The target is a zinc- or iron-chelating domain-containing protein from Bacteroidota, or possibly one domain of it. Its binding site combines a helical surface, where hydrophobic side chains lie among lysines and arginine, with neighbouring loops and an acidic patch.

Target sequence: MNLPKEIERARQEHKVNKKFLSRVKARPPKDLDQQFHQLHDEVFTEVDCLQCANCCKTTSPIFRDVDIDRLSKHLSVRPADLVNEYLHLDEDGDYVLNSSPCPFLGPDNYCSVYEARPKACREYPHTDRKNMIQILPLTLRNTLVCPAVSKVMRRMRGAE

The starting design, an 88-residue minibinder: SELAERLLEELREKYEEFRRVSANGDASELALSLAQADFIDAALDYFEQAEEEDEDEDEDSGSEEGRFIRFVRRYLRKFLAMYGWRLR

Modelled complex:
Amino acid sequence: MNLPKEIERARQEHKVNKKFLSRVKARPPKDLDQQFHQLHDEVFTEVDCLQCANCCKTTSPIFRDVDIDRLSKHLSVRPADLVNEYLHLDEDGDYVLNSSPCPFLGPDNYCSVYEARPKACREYPHTDRKNMIQILPLTLRNTLVCPAVSKVMRRMRGAE
Amino acid sequence: SELAERLLEELREKYEEFRRVSANGDASELALSLAQADFIDAALDYFEQAEEEDEDEDEDSGSEEGRFIRFVRRYLRKFLAMYGWRLR
Repeated sequence: MNLPKEIERARQEHKVNKKFLSRVKARPPKDLDQQFHQLHDEVFTEVDCLQCANCCKTTSPIFRDVDIDRLSKHLSVRPADLVNEYLHLDEDGDYVLNSSPCPFLGPDNYCSVYEARPKACREYPHTDRKNMIQILPLTLRNTLVCPAVSKVMRRMRGAE
Repeated sequence: SELAERLLEELREKYEEFRRVSANGDASELALSLAQADFIDAALDYFEQAEEEDEDEDEDSGSEEGRFIRFVRRYLRKFLAMYGWRLR
């Protein structure tokens, strides 16, 4: 994968993607979720997220208390020590990483805590959720971050 | 700027429509989802433009407009947080 090229392509397609999603909102297909889910499965078979890791480099998941408990147990540290070293409360009272890239992203682009990763990381980028119509604005933004989402959108438009 | 002002006007319109649909006990789940999506789209457009112009840095917190913008920013952050996502 050539990440800079894929991101630039997504930027070039942003207006077309936005226009497409406006048409979808104007006339929502009854099978919209199924269309996304099918393409999600196809694309994630073809794209190796371990070779990309762009979301780990550019965004922060929100850590819930249960995520913190699971990760601290995995690392054999106290939850308070995990929070003090890696997390802070943002203005909305949610725990987020102190820095990017994610400190758990290894030099091989593998997540060193993959089995204990927060729910946000397990569910990202949400192209296989129920009620996709509700999160089309998020999905559009995710085309600029995740090449897999960009590819799903391109196939949704019939341009690939 | 003139573009930022237009985006704010659009944002107010989409918010009022979302409120109207939300208050309608007969509105379908689809209608509510669409109105919310339109509101979220308008909010994202506005804040992306405001950040390019660096306007939100000096936002007047005491005005009605400033209170509206803060409300929308909090709403947007809360909406995105439902999906475990935070912008840097």

Every structure here, and every verdict on whether an edit helps, hurts or leaves binding alone, comes from computation rather than measurement.

At the start, the binder's second helix crosses target I133 and P137, pairing its acidic side chains with target K18, K25 and R141. Its third helix and tail reach the target's loops and the acidic patch around D90. Each round edits the incumbent, the best design so far.

## Round 1: positions 37 and 41

With A to S at position 37 and D to N at position 41, the design is expected to be a much weaker binder. Both second-helix positions still rest against target P137, but neutral N41 loses the salt bridge to target K25. Either the missing charge or a polar serine beside the proline ring could be responsible.

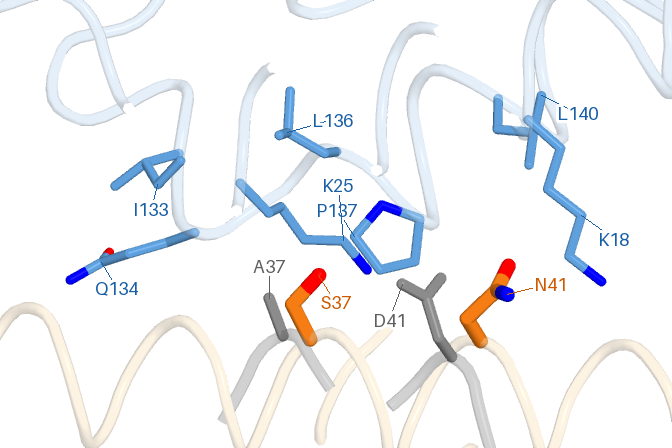
A to S at 37 and D to N at 41, with old side chains gray, new ones orange and target residues, including K25 and P137, blue. Each close-up shows one of several predicted models, with close polar atoms joined by dashes; the text goes by what most predictions agree on, which may be fewer bonds.

## Round 2: positions 44 and 85

Changing L to V at position 44 and W to Y at position 85 is expected to give a far weaker binder. On the second helix, V44 keeps target R141 but no longer reaches P137. In the tail, Y85 holds target T59 and Y124 but lets go of L138. Both side chains shrink, so reduced hydrophobic contact is a plausible cause.

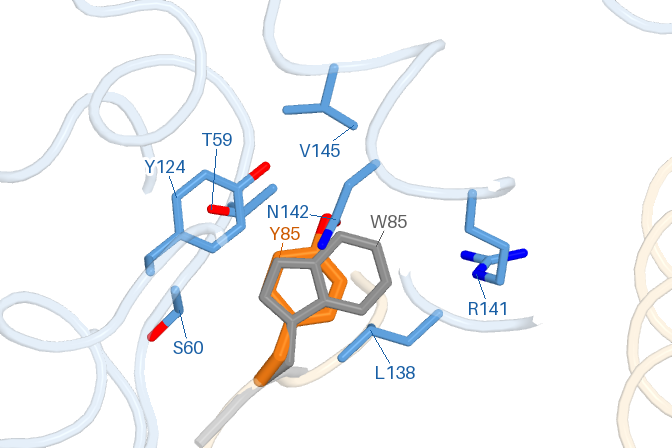
W to Y at 85, with target T59, Y124 and L138.

## Round 3: positions 44 and 80

L to I at position 44 and L to Y at position 80 leave predicted binding about the same. I44 retains target P137 and gives up R141. On the third helix, L80 only grazes target L138, whereas Y80 lies against both L138 and R141. The gain may offset the loss, and the starting design stays.

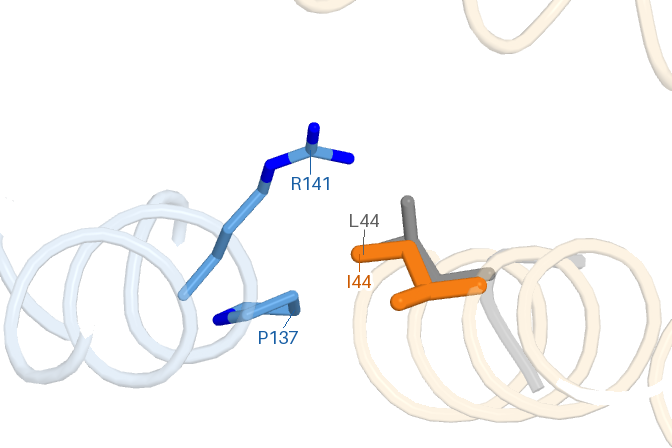
L to I at 44, with target P137 and R141.

## Round 4: positions 38 and 48

This round tries D to S at position 38 and E to L at position 48, and the result is expected to be a weaker binder. S38 loses the salt bridge to target K25, while L48 touches target R141 without pairing with its charge. Removing both acids probably makes the second helix a poorer match for this positive surface.

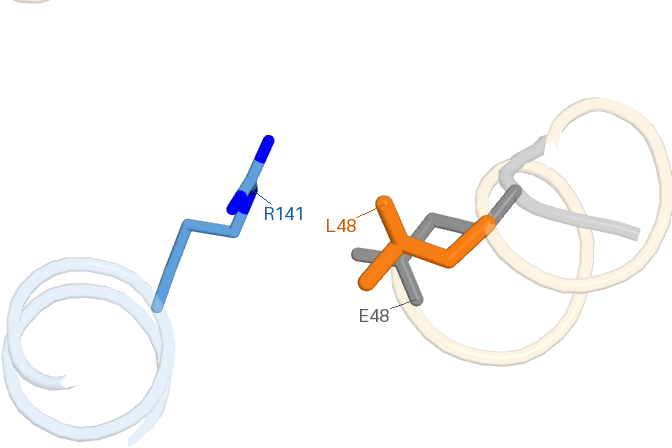
E to L at 48, with target R141.

## Round 5: positions 44 and 77

After L to P at position 44 and R to K at position 77, a much weaker binder is expected. In the incumbent, L44 meets target P137 and R141, and R77 pairs with target D90, E91 and D92. The variant cannot be placed reliably, so its contacts are unknown. Lysine preserves the charge, which makes helix-breaking proline the likelier culprit.

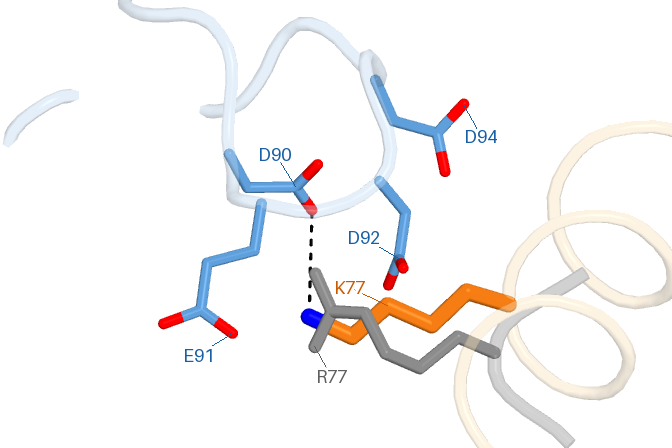
R to K at 77, with target D90, E91 and D92.

## Round 6: positions 36 and 48

A variant with Q to W at position 36 and E to P at position 48 is expected to be a far weaker binder. Position 36 only brushes target Q134, before and after. P48 loses the salt bridge to target R141 and finds no lasting replacement. Lacking a backbone NH for hydrogen bonding, proline may also unsettle the second helix.

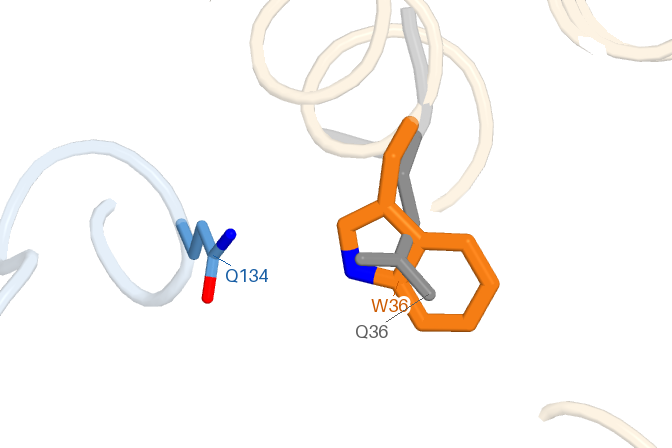
Q to W at 36, with target Q134.

## Round 7: positions 41 and 85

D to W at position 41 and W to I at position 85 yield what is expected to be a weaker binder. W41 spreads across target K18, L21, K25, L136, P137 and L140, but forfeits the salt bridge to K25. I85 keeps target Y124 and loses T59 and L138. The broader contact at 41 apparently cannot repay the lost charge, the lost tail ring, or both.

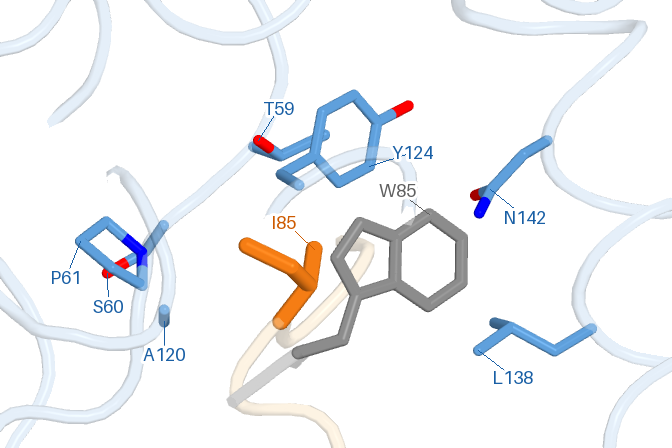
W to I at 85, with target T59, Y124 and L138.

## Round 8: positions 44 and 81

Pairing L to V at position 44 with A to E at position 81 is expected to make a much weaker binder. V44 loses target P137 and hardly reaches R141. On the third helix, small A81 skims target I62 and D94, while E81 brings a negative charge close to target D90, D92 and D94. Repulsion probably compounds the poorer fit at 44.

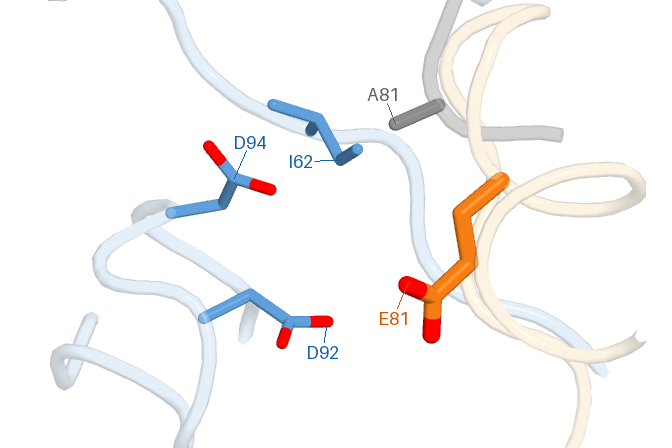
A to E at 81, with target I62, D92 and D94.

## Round 9: positions 86 and 87

With R to H at position 86 and L to F at position 87, the design is expected to bind about as well as the incumbent. H86 gives up salt bridges to target D90, D92 and D94, but hydrogen-bonds to D90 and keeps the backbone bond to target S60, which may be enough. Either residue at 87 scarcely meets target R141. Neither tail edit is kept.

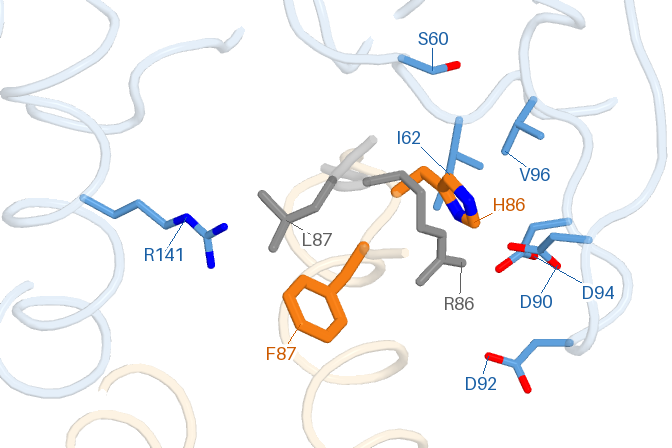
R to H at 86 and L to F at 87, with target S60, D90, V96 and R141.

## Round 10: positions 34 and 83

The edits are L to Y at position 34 and Y to S at position 83, and a far weaker binder is expected. In the incumbent, L34 nestles among target K25, P28 and I133, while Y83 lies against target H126, R129, I135 and L138. No trustworthy bound arrangement emerges for the variant. Losing the ring at 83 could explain that, as could crowding at 34.

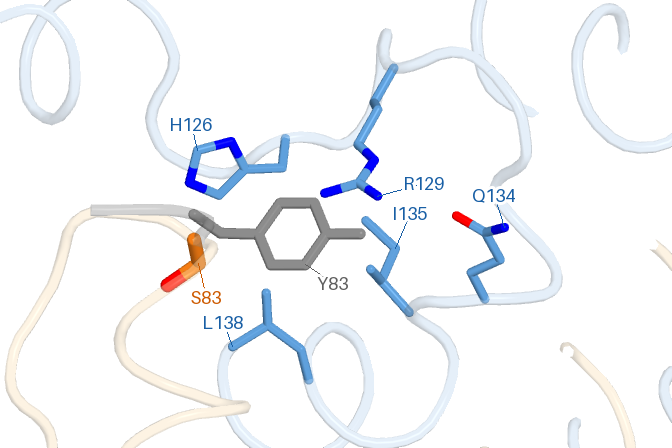
Y to S at 83, with target H126, R129, I135 and L138.

## Round 11: positions 44 and 88

L to V at position 44, now with R to K at position 88, is expected to produce a weaker binder. Neither new residue stays in contact with the target. The incumbent's R88 hydrogen-bonds to the backbone of target T59 and touches S60 and S100, so charge alone seems insufficient to hold those contacts. The cost could equally come from V44 leaving target P137 and R141.

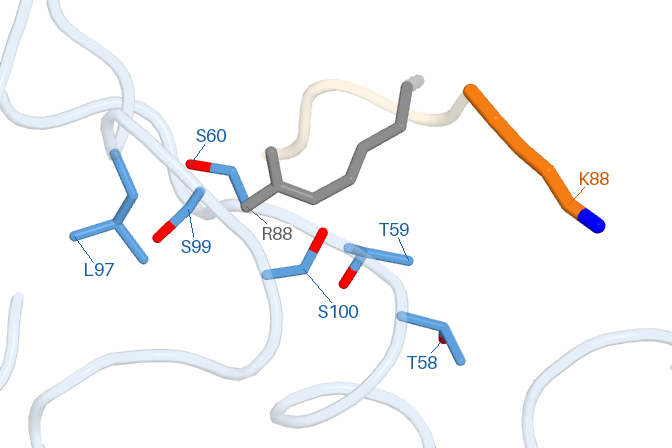
R to K at 88, with target T59, S60 and S100.

## Round 12: positions 38 and 79

With D to N at position 38 and F to W at position 79, the design is expected to be a stronger binder. N38 trades the salt bridge to target K25 for a hydrogen bond. On the third helix, F79 only skirts target Q134 and I135, but the larger W79 settles onto I135 and L138. Added hydrophobic contact is a plausible explanation, though neither edit is tested alone. Both pass into the new incumbent.

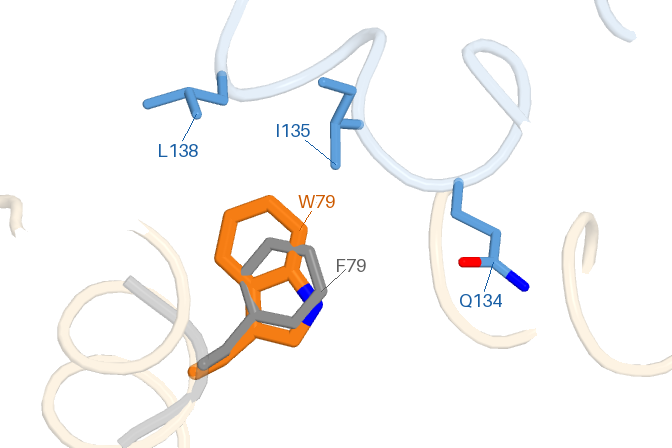
F to W at 79, with target Q134, I135 and L138.

## Round 13: positions 81 and 85

A to S at position 81 and W to F at position 85 make little difference to predicted binding. S81, like alanine, lightly touches target I62 and D94. F85 keeps target T59 and Y124, exchanging L138 and R141 for S60, P61, A120 and C121. A smaller ring can apparently find a comparable seat. The incumbent stands.

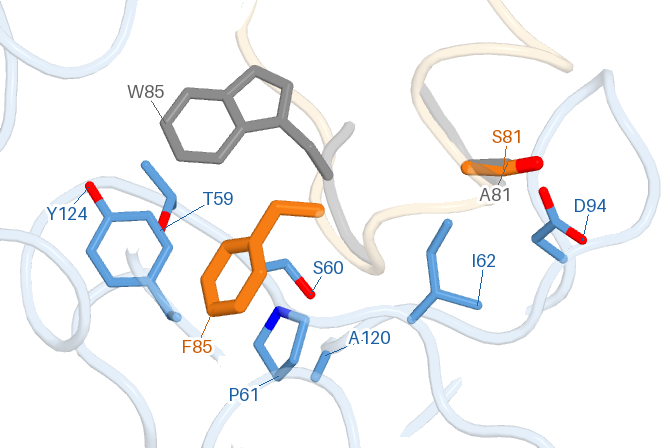
W to F at 85 and A to S at 81, with target T59, P61, I62 and Y124.

## Round 14: positions 34 and 44

Changing L to V at position 34 and L to F at position 44 is expected to give a stronger binder. V34 keeps target K25 and I133 but drops P28. F44 meets target P137 and R141, just as leucine does, so the contacts alone do not explain the gain. An aromatic face may fit better against proline's ring and arginine's flat, charged tip. Both edits are carried forward.

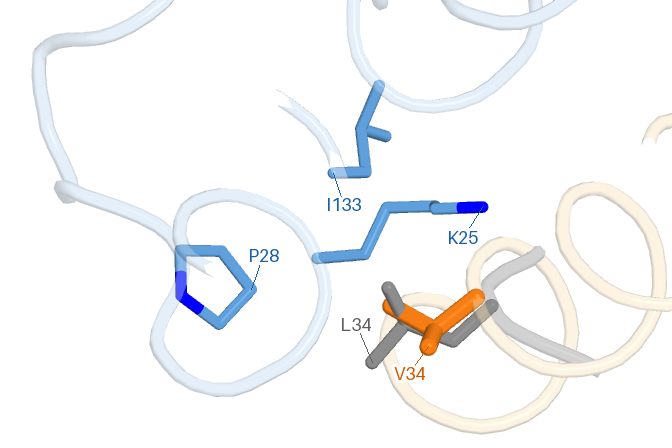
L to V at 34, with target K25, P28 and I133.

## Round 15: positions 80 and 84

After L to T at position 80 and G to D at position 84, a binder of similar strength is expected. T80 loses a faint contact with target L138. In the tail, D84 preserves glycine's backbone hydrogen bond to target I62 and adds salt bridges to target R64 and K119, but sits near the target's negative E123. These effects may cancel, and neither edit is kept.

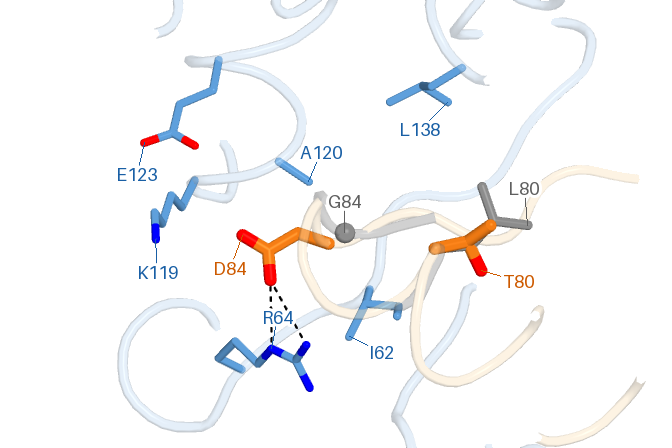
G to D at 84 and L to T at 80, with target I62, R64, K119, E123 and L138.

## Round 16: positions 41 and 48

A variant with D to L at position 41 and E to I at position 48 is expected to be a much weaker binder. The incumbent's D41 forms salt bridges with target K18, K25 and R141, and its E48 also pairs with R141. The variant's placement is too uncertain to read, but hydrophobic side chains cannot supply those charge pairs, which probably accounts for the drop.

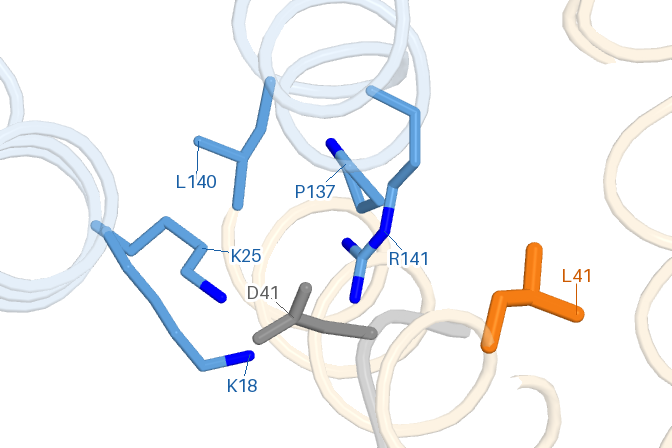
D to L at 41, with the variant laid onto the earlier design's pose beside target K18, K25, P137 and R141.

## Round 17: positions 41 and 86

D to E at position 41 and R to K at position 86 leave expected binding essentially unchanged. E41 still pairs with target K18 and K25, though no longer with R141, and K86 maintains the salt bridges to target D90, D92 and D94. Preserving each charge seems to preserve most of the interaction. The incumbent stays.

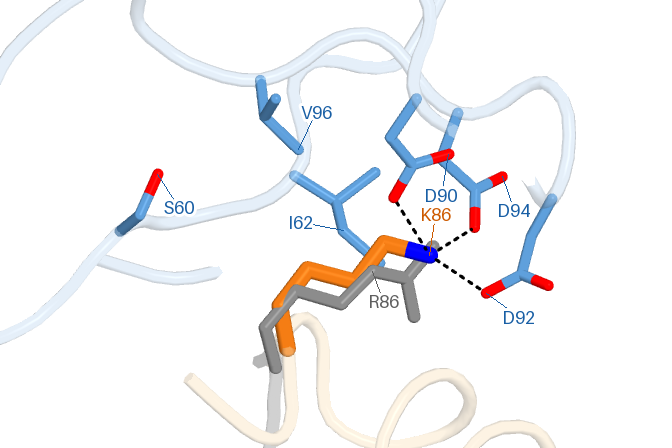
R to K at 86, with target D90, D92 and D94.

## What this target wants

The best design overall comes from round 14. It carries L to V at position 34, D to N at position 38, L to F at position 44 and F to W at position 79. Its interface is confidently modelled, and it is expected to be a stronger binder than the start.

Final sequence: SELAERLLEELREKYEEFRRVSANGDASELALSVAQANFIDAAFDYFEQAEEEDEDEDEDSGSEEGRFIRFVRRYLRKWLAMYGWRLR

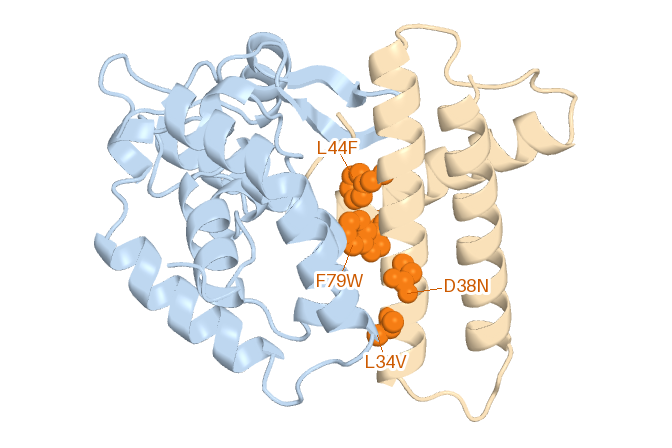
The whole final complex, with the target pale blue, the binder pale orange and side chains that differ from the start as orange spheres.

Because edits come in pairs, preferences at single positions are inferences. Along the binder's second helix, the predictions favor hydrophobic contact flanked by acids. Binder L30 and V34 cover target I133, while binder A37, I40 and F44 gather around target P137. Position 44 seems to want a hydrophobic side chain at least as large as leucine, since every variant with valine there is predicted to be weaker. Facing target K18, K25 and R141, the favored choices are D or E at 41 and E at 48, with neutral N acceptable at 38.

On the third helix and tail, the predictions favor aromatic rings: binder W79 and Y83 against target I135 and L138, and W or F at 85 against target T59 and Y124. Binder G84 hydrogen-bonds to target I62 through its backbone, as aspartate also can. The target's acidic patch suits binder R77, a small neutral residue at 81, and R, K or H at 86.

The predictions argue against proline in the second helix, removing the acids at 41 and 48, placing a negative charge at 81, and giving up the rings at 83 and 85.